Side-chain substitutions in a nanobody directed at a Halorubrum glutamyl-tRNA reductase dimerisation domain-containing protein

The site on this Halorubrum protein posed a problem of mixed chemistry: its helices and loops set exposed leucines and valines among arginines and acidic residues, so a binder had to cover nonpolar surface while accommodating charges of both signs. All structures and binding outcomes described here were computed by structure prediction, not measured.

Target sequence: MDDDELEELRERTDRGSRLDTAAGETDRGAFRESIAEHLEAIDAGERQKALSAWDGPLAAFVAALEEEEHADRREAIVDALGEELGVDVDDPKKSELLALTLRVGFQEVAGEDLEALREALREDAAKGL

Starting nanobody sequence: QVQLVESGGGLVQSGDSLRLSCTASGRLSDIILVGWYRQAPGKRRELVADILLVNRIDYADSVKGRFTISRDNTKDTVYLQMNSLKPEDTAVYYCNAILAETGESYWGKGTQVTVSS

A model of the two together, with the target as the first chain:
């Protein structure tokens, strides 16, 4: 085995280890860029910023919670969110309650993928500098 | 739109503590990312700490263990508790928030923190 073949073998071994690391970092970077592209499309009015799902039972549940006669139940849910997460929200609108519960859900289950969202948002904020 | 007003800056000595406040004119629950940046003379504005979504917090390495970010949604206020201050922490500190409804970024006017040795 000549020196060129030894060099290629050494580079492949190093590249394999760095490729595993680079692939992981590339995946996060690609996800961040995908998020950033969707953020730009939303800002440009090219994509909807509303989230939607077909769920008649949950829609009925939420509609009932907004009735004045059930205000105590709505307040109990808000209080539970405040105690669980350290986030107190006074008398949220429907959209705020829905957004908060979705954020709690993703915060609990999405793990490190949320760092790509954070990074994309930070990059967008830096453009205003 | 949202106005952000920082307060709590000042001149202190090395080793002292300060608590910065950032009060939003709107509800913090409408904000997806809120936090603190700082800019020292001759340097670029850099992240100090922020809160993503509800309570997912991140810190710059240079402040970990010394600074604590927190929020009080009942007062629509974000805090930065700065302990064990060093001359290297001297900067104008800015609050930044990203409103979920519009995706727009808002900045406060900043508060000066000066740490003498």
């Amino acid at each position: 085995m000549d020196d060129d073949e030894l060099e290629e073998l050494r580079e492949r071994t190093d590249r394999g280890s760095r490729l595993d690391t680079a692939a992981g970092e590339t995946d996060r970077g690609a996800f961040r860029e995908s998020i950033a592209e969707h953020l730009e499309a939303i800002d440009a009015g090219e994509r909807q910023k509303a989230l939607s799902a077909w769920d008649g039972p949950l829609a009925a549940f939420v509609a009932a919670l907004e009735e004045e006669e059930h205000a105590d139940r709505r307040e109990a849910i808000v209080d539970a969110l405040g105690e669980e997460l350290g986030v107190d929200v006074d008398d949220p609108k429907k959209s705020e309650l829905l957004a908060l519960t979705l954020r709690v859900g993703f915060q609990e289950v999405a793990g490190e993928d949320l760092e790509a969202l954070r990074e994309a948002l930070r990059e967008d904020a830096a453009k205003g500098l | 739109q949202v106005q952000l007003v920082e307060s709590g800056g000042g001149l202190v000595q090395s080793g002292d503590s300060l608590r910065l406040s950032c009060t939003a004119s709107g509800r913090l629950s409408d904000i997806i990312l809120v936090g603190w940046y700082r800019q020292a003379p001759g340097k670029r504005r850099e992240l100090v700490a922020d809160i993503l979504l509800v309570n997912r917090i991140d810190y710059a390495d240079s402040v970990k263990g010394r600074f604590t970010i927190s929020r009080d949604n009942t007062k629509d206020t974000v805090y930065l508790q700065m302990n064990s201050l060093k001359p290297e922490d001297t900067a104008v500190y800015y609050c930044n928030a990203i409103l979920a409804e519009t995706g727009e970024s808002y900045w406060g006017k900043g508060t000066q923190v000066t740490v003498s040795s």

Residues were numbered sequentially along each chain, not by an antibody scheme. Every substitution was made in the nanobody, and each variant was compared with the template, meaning the best design up to that point.

Phenylalanine in place of Ile32, in CDR1, reduced predicted binding. Isoleucine had rested against target Leu121, and the ring also reached target Arg103 and Leu117. However, binder Ile31 and Val54 lost contacts with that arginine, suggesting that the extra bulk disturbed its neighbours.

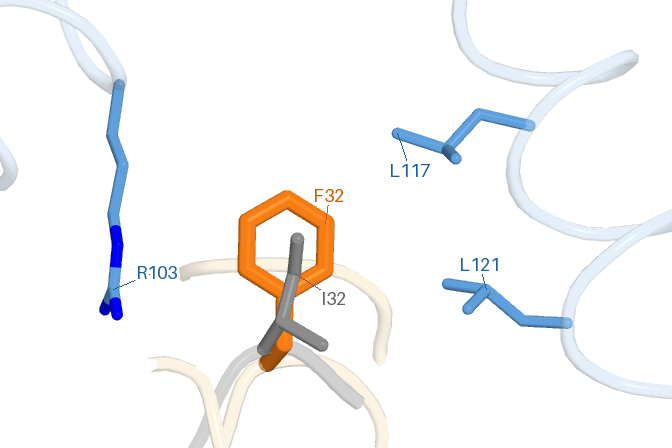
Phenylalanine (orange) in place of Ile32 (gray), with target Arg103, Leu117 and Leu121 (blue). Each close-up shows one of several predicted models, with close polar atoms joined by dashes; only those that persist from model to model count as bonds in the text.

With leucine in place of Ile32, the modelled interaction became much weaker. No reliable binding arrangement emerged to compare with isoleucine's contact with target Leu121. Because the two residues are isomers, shape probably mattered more than hydrophobicity alone.

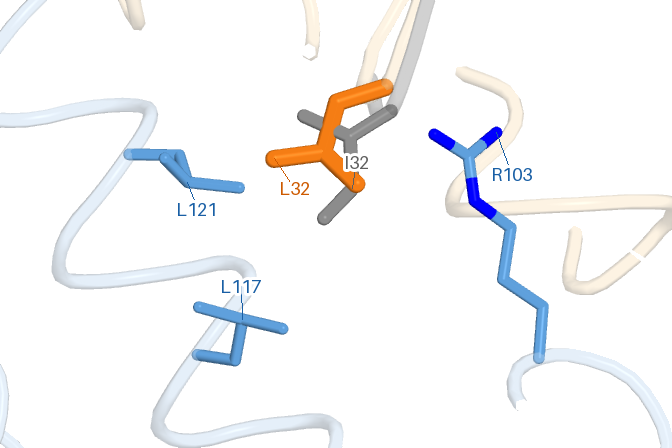
Leucine in place of Ile32, near target Arg103, Leu117 and Leu121.

Glycine in place of Ile32 gave a large predicted loss, and the complex could not be modelled with confidence. Removing the side chain that met target Leu121 may also have loosened CDR1.

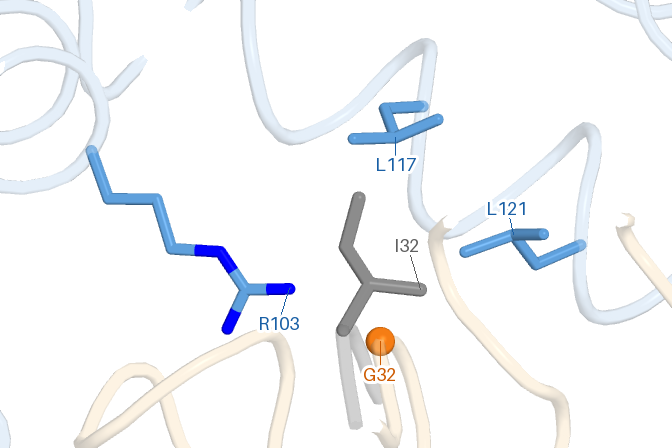
Glycine in place of Ile32, near target Arg103, Leu117 and Leu121.

Isoleucine in place of Arg27, in CDR1, combined with leucine in place of Ile32, was predicted to diminish binding sharply. Arg27 had formed a salt bridge with target Glu96 and a hydrogen bond to the target's Asp90 backbone. No dependable structure was obtained, but since Leu32 alone had behaved similarly, the effect of Ile27 remained unknown.

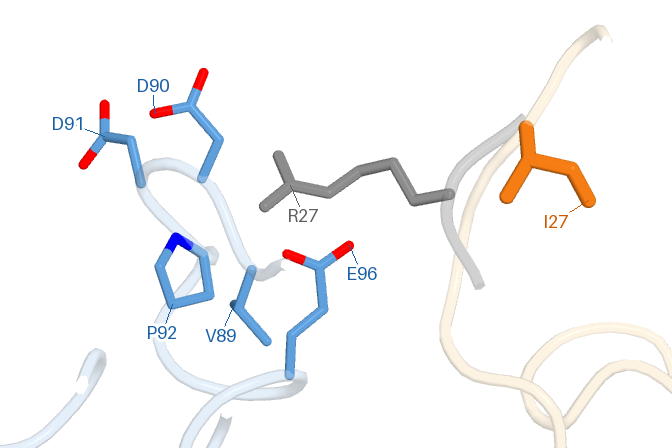
Isoleucine in place of Arg27, near target Val89, Asp90 and Glu96.

Methionine in place of Ser29, in CDR1, left predicted binding essentially unchanged. Serine had touched target Val89 and hydrogen-bonded through its backbone to target Arg103, whereas methionine lay against target Pro92 and Leu100. The exchange appeared roughly even, and serine was retained.

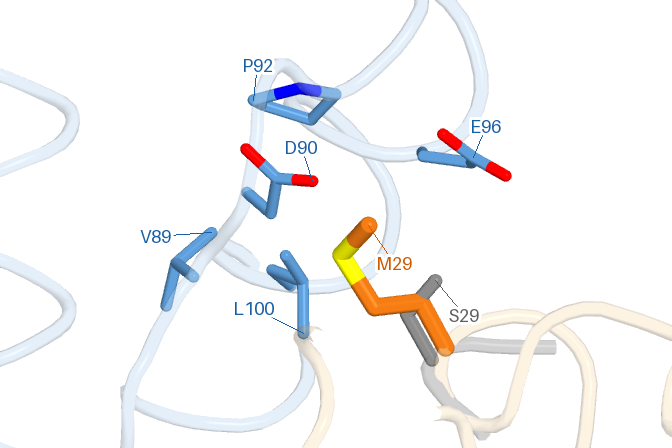
Methionine in place of Ser29, near target Val89, Pro92 and Leu100.

Arginine in place of Glu104, in CDR3, improved predicted binding, and this variant became the template. Neither residue touched the target consistently, although hydrogen bonds appeared elsewhere, from binder Ser29 to target Glu96 and from binder Asn73 and Trp107 to the target backbone at Asp88 and Ala125, respectively. The charge reversal may have suited this acidic protein, but no direct contact explained the result.

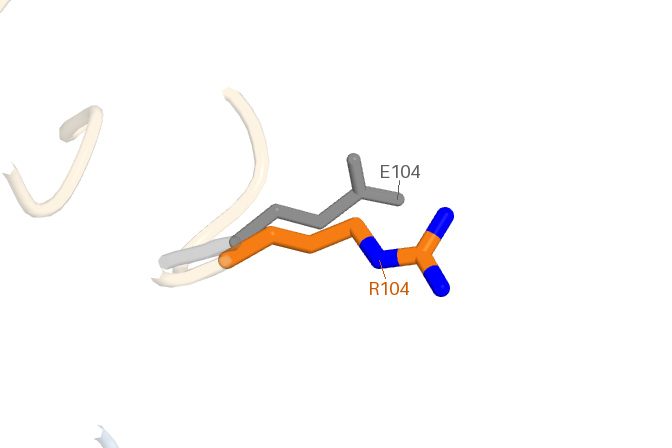
Arginine in place of Glu104, with no target residue close enough to be drawn.

On the Arg104 template, phenylalanine in place of Ile32 was predicted to bind far more weakly. The ring again extended beyond target Leu121 to Arg103 and Leu117. Binder Asp30 gained a salt bridge with target Arg103, but binder Arg27 lost its hold on target Asp90 and Glu96, consistent with a rearranged CDR1.

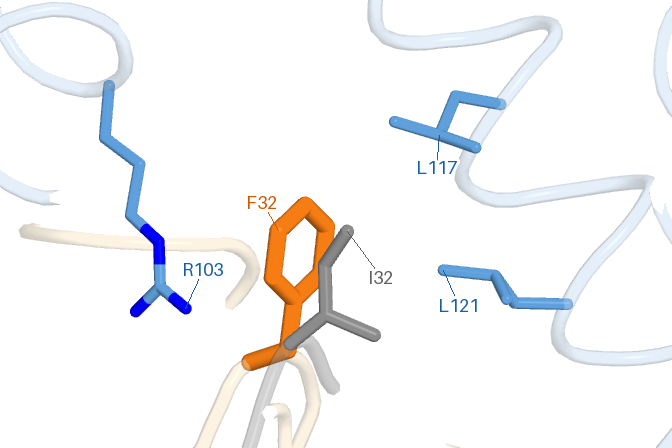
Phenylalanine in place of Ile32 on the Arg104 template, near target Arg103, Leu117 and Leu121.

Glycine in place of Val54, in CDR2, produced a predicted gain and was carried forward. Valine had contacted target Leu85, Val87, Leu100 and Arg103, with a backbone hydrogen bond to target Gln107; glycine only grazed the target from Leu85 to Val87. Binder Asn55, however, now lay against target Leu85 and hydrogen-bonded to the backbone of target Glu84 and Leu85. Glycine's small size and flexibility plausibly allowed this close approach, outweighing some lost CDR1 contacts.

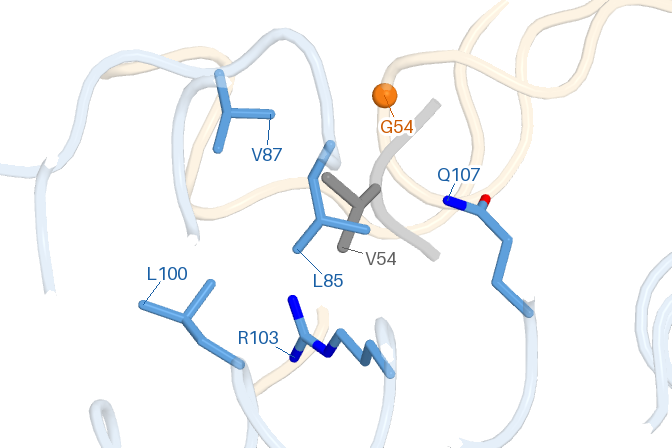
Glycine in place of Val54, near target Leu85, Val87, Arg103 and Gln107.

The modelled interaction weakened with histidine in place of Asn55, in CDR2. Histidine kept the hydrogen bond to target Glu84 and the packing on target Leu85, and it bonded to target Gln107. The main-chain hydrogen bond with Leu85 disappeared, however, perhaps because the ring needed more room than the amide.

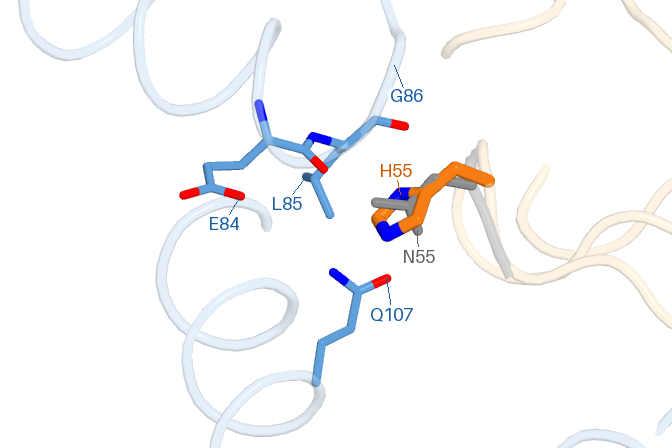
Histidine in place of Asn55, near target Glu84, Leu85 and Gln107.

Leucine in place of Arg56, also in CDR2, was predicted to diminish binding. It packed against target Gln107 and Leu114 and preserved a backbone hydrogen bond to target Arg118. Arginine's salt bridge with target Glu115 and hydrogen bond to the target's Gly111 backbone were lost, and these apparently counted for more than relieving the repulsion from Arg118.

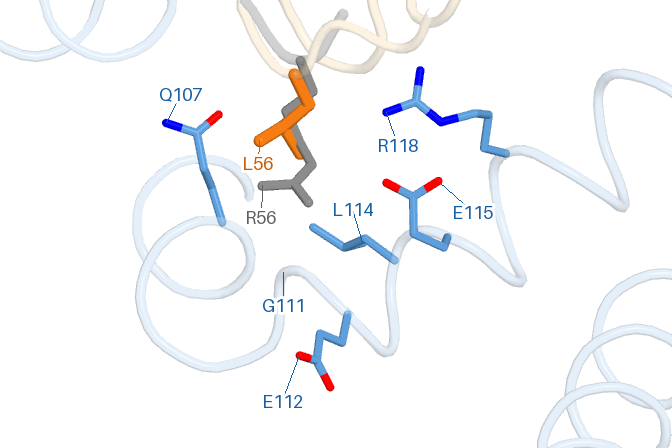
Leucine in place of Arg56, near target Gly111, Leu114, Glu115 and Arg118.

Predicted binding fell steeply with leucine in place of Gly54. Leucine packed against target Leu85 and Val87, which glycine had merely brushed, but binder Asn55 lost its main-chain hydrogen bond with Leu85. The side chain probably held the two backbones apart.

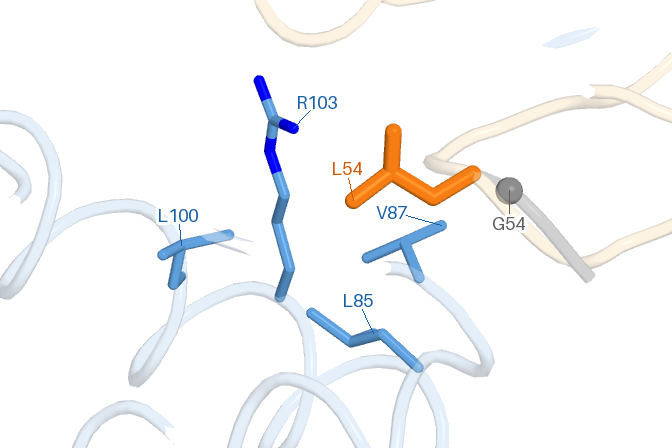
Leucine in place of Gly54, near target Leu85 and Val87.

Aspartate in place of Gly54 led to a large predicted loss. Unlike glycine, it packed on target Val87 and formed a salt bridge with target Arg103, yet the main-chain bond between binder Asn55 and target Leu85 was again missing. Valine, leucine and aspartate all lacked this bond, suggesting that space mattered more here than side-chain chemistry.

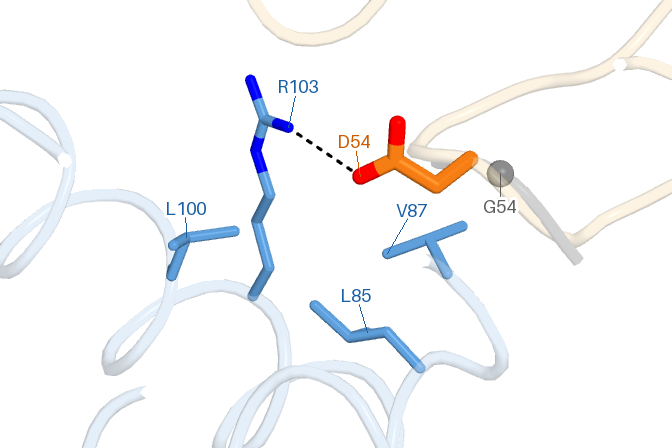
Aspartate in place of Gly54, near target Leu85, Val87 and Arg103.

Tryptophan in place of Asn55 made the modelled interaction much weaker. The indole contacted target Leu85 and Gln107, but asparagine's hydrogen bonds to the backbone of target Glu84 and Leu85 were gone. Together with histidine, this pointed to a position suited to a compact polar residue.

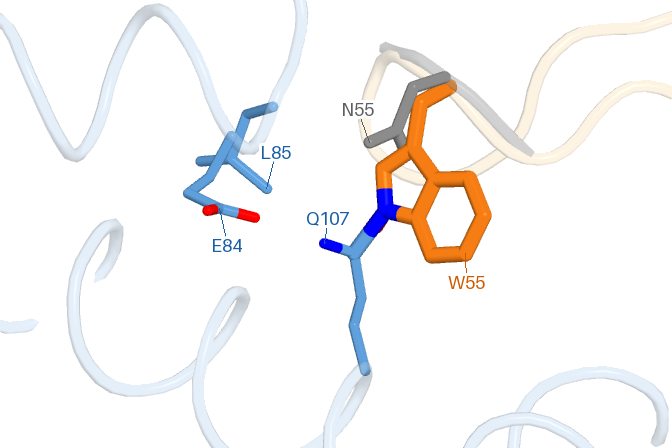
Tryptophan in place of Asn55, near target Glu84, Leu85 and Gln107.

Tyrosine in place of Leu33, in CDR1, made little difference to predicted binding. It kept leucine's contact with target Leu121 and added target Arg122, while binder Ser105 lost touch with target Ala125. The ring seemed merely tolerated, and the template stood.

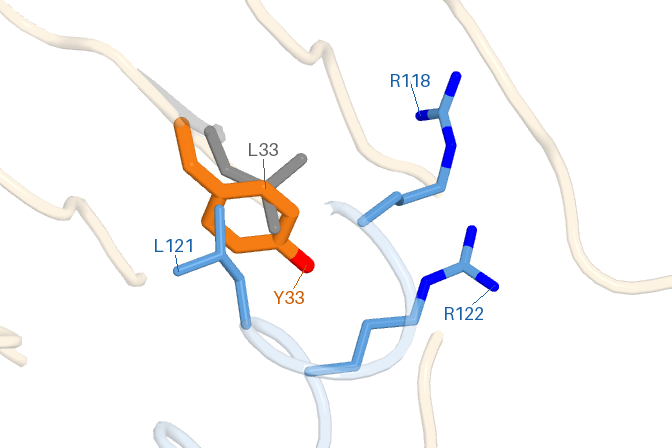
Tyrosine in place of Leu33, near target Arg118, Leu121 and Arg122.

Arginine in place of Leu53, in CDR2, greatly reduced predicted binding and yielded no trustworthy model of the complex. Leucine had packed against target Arg103 and Leu114, so a positive charge here may have been both repelled and poorly solvated.

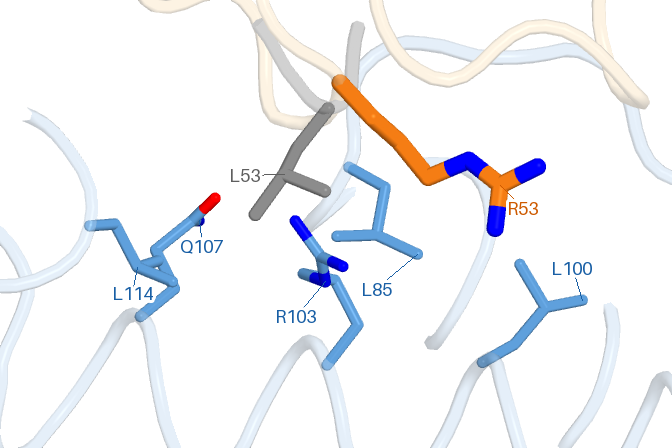
Arginine in place of Leu53, near target Arg103 and Leu114.

Methionine in place of Leu33, together with tyrosine in place of Ala100 in CDR3, was predicted to boost binding, and the pair entered the template. Methionine extended leucine's contact with target Leu121 to the flanking Arg118 and Arg122. Tyrosine lay against target Arg103, which alanine had scarcely reached, and binder Ile32 regained contact with target Leu121. Flexible chains and aromatic rings can both pack well along arginines, but neither substitution was tested alone, so the credit could not be divided.

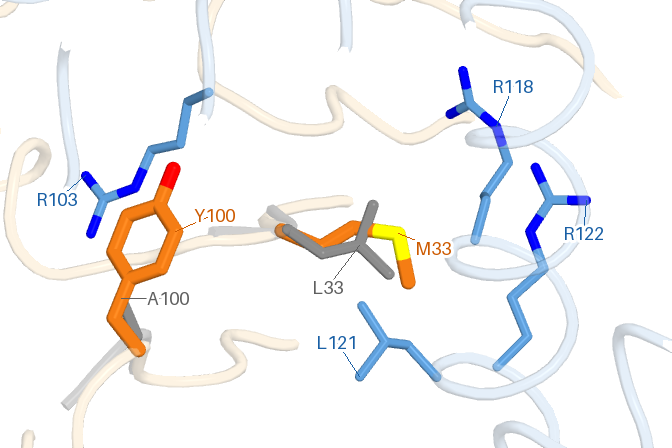
Methionine in place of Leu33 and tyrosine in place of Ala100, near target Arg103, Arg118, Leu121 and Arg122.

With lysine in place of Arg27, predicted binding stayed about the same, and arginine was kept. Lysine made no persistent contact where arginine had paired with target Glu96, suggesting that this salt bridge contributed little.

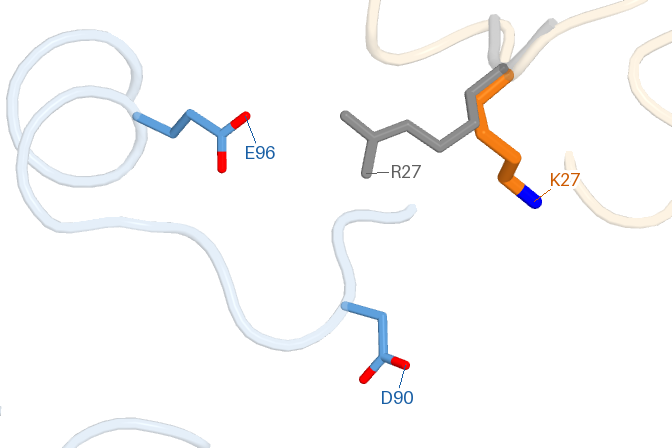
Lysine in place of Arg27, near target Asp90 and Glu96.

The best design overall carried Met33, Gly54, Tyr100 and Arg104. It was predicted to bind far more tightly than the starting nanobody, with moderate confidence in the modelled interface. In this complex, binder Arg104 formed a salt bridge with target Asp43.

Final nanobody sequence: QVQLVESGGGLVQSGDSLRLSCTASGRLSDIIMVGWYRQAPGKRRELVADILLGNRIDYADSVKGRFTISRDNTKDTVYLQMNSLKPEDTAVYYCNAILYETGRSYWGKGTQVTVSS

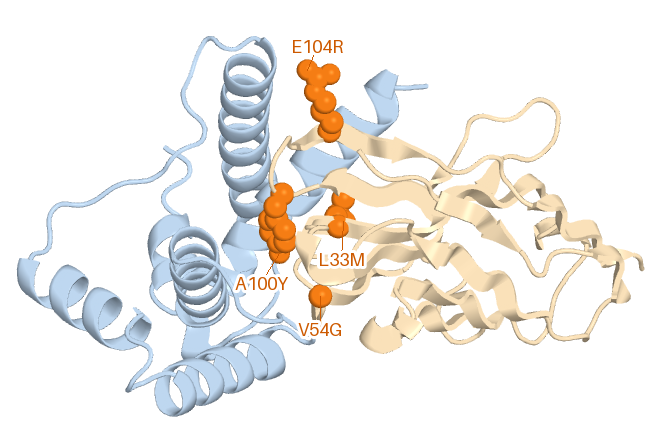
The final complex, with the target in pale blue, the nanobody in pale orange and side chains that differ from the start as orange spheres.

Overall, the predictions favored nonpolar packing along the target helix bearing Leu114 and Leu121, with isoleucine at binder position 32, leucine at 53 and, as a pair, methionine at 33 and tyrosine at 100. They also favored glycine at 54 and asparagine at 55, for a close approach to the target backbone at Glu84 and Leu85, and arginine at 56 and 104, facing target Glu115 and Asp43. Binder Asp50 and Asp58 complemented target Arg118 and Arg122 but were never varied, while positions 27 and 29 tolerated some change. The predictions disfavored side chains at 54, rings at 55, positive charge at 53, leucine at 56 and every tested replacement of Ile32, even where the new residue added contacts of its own.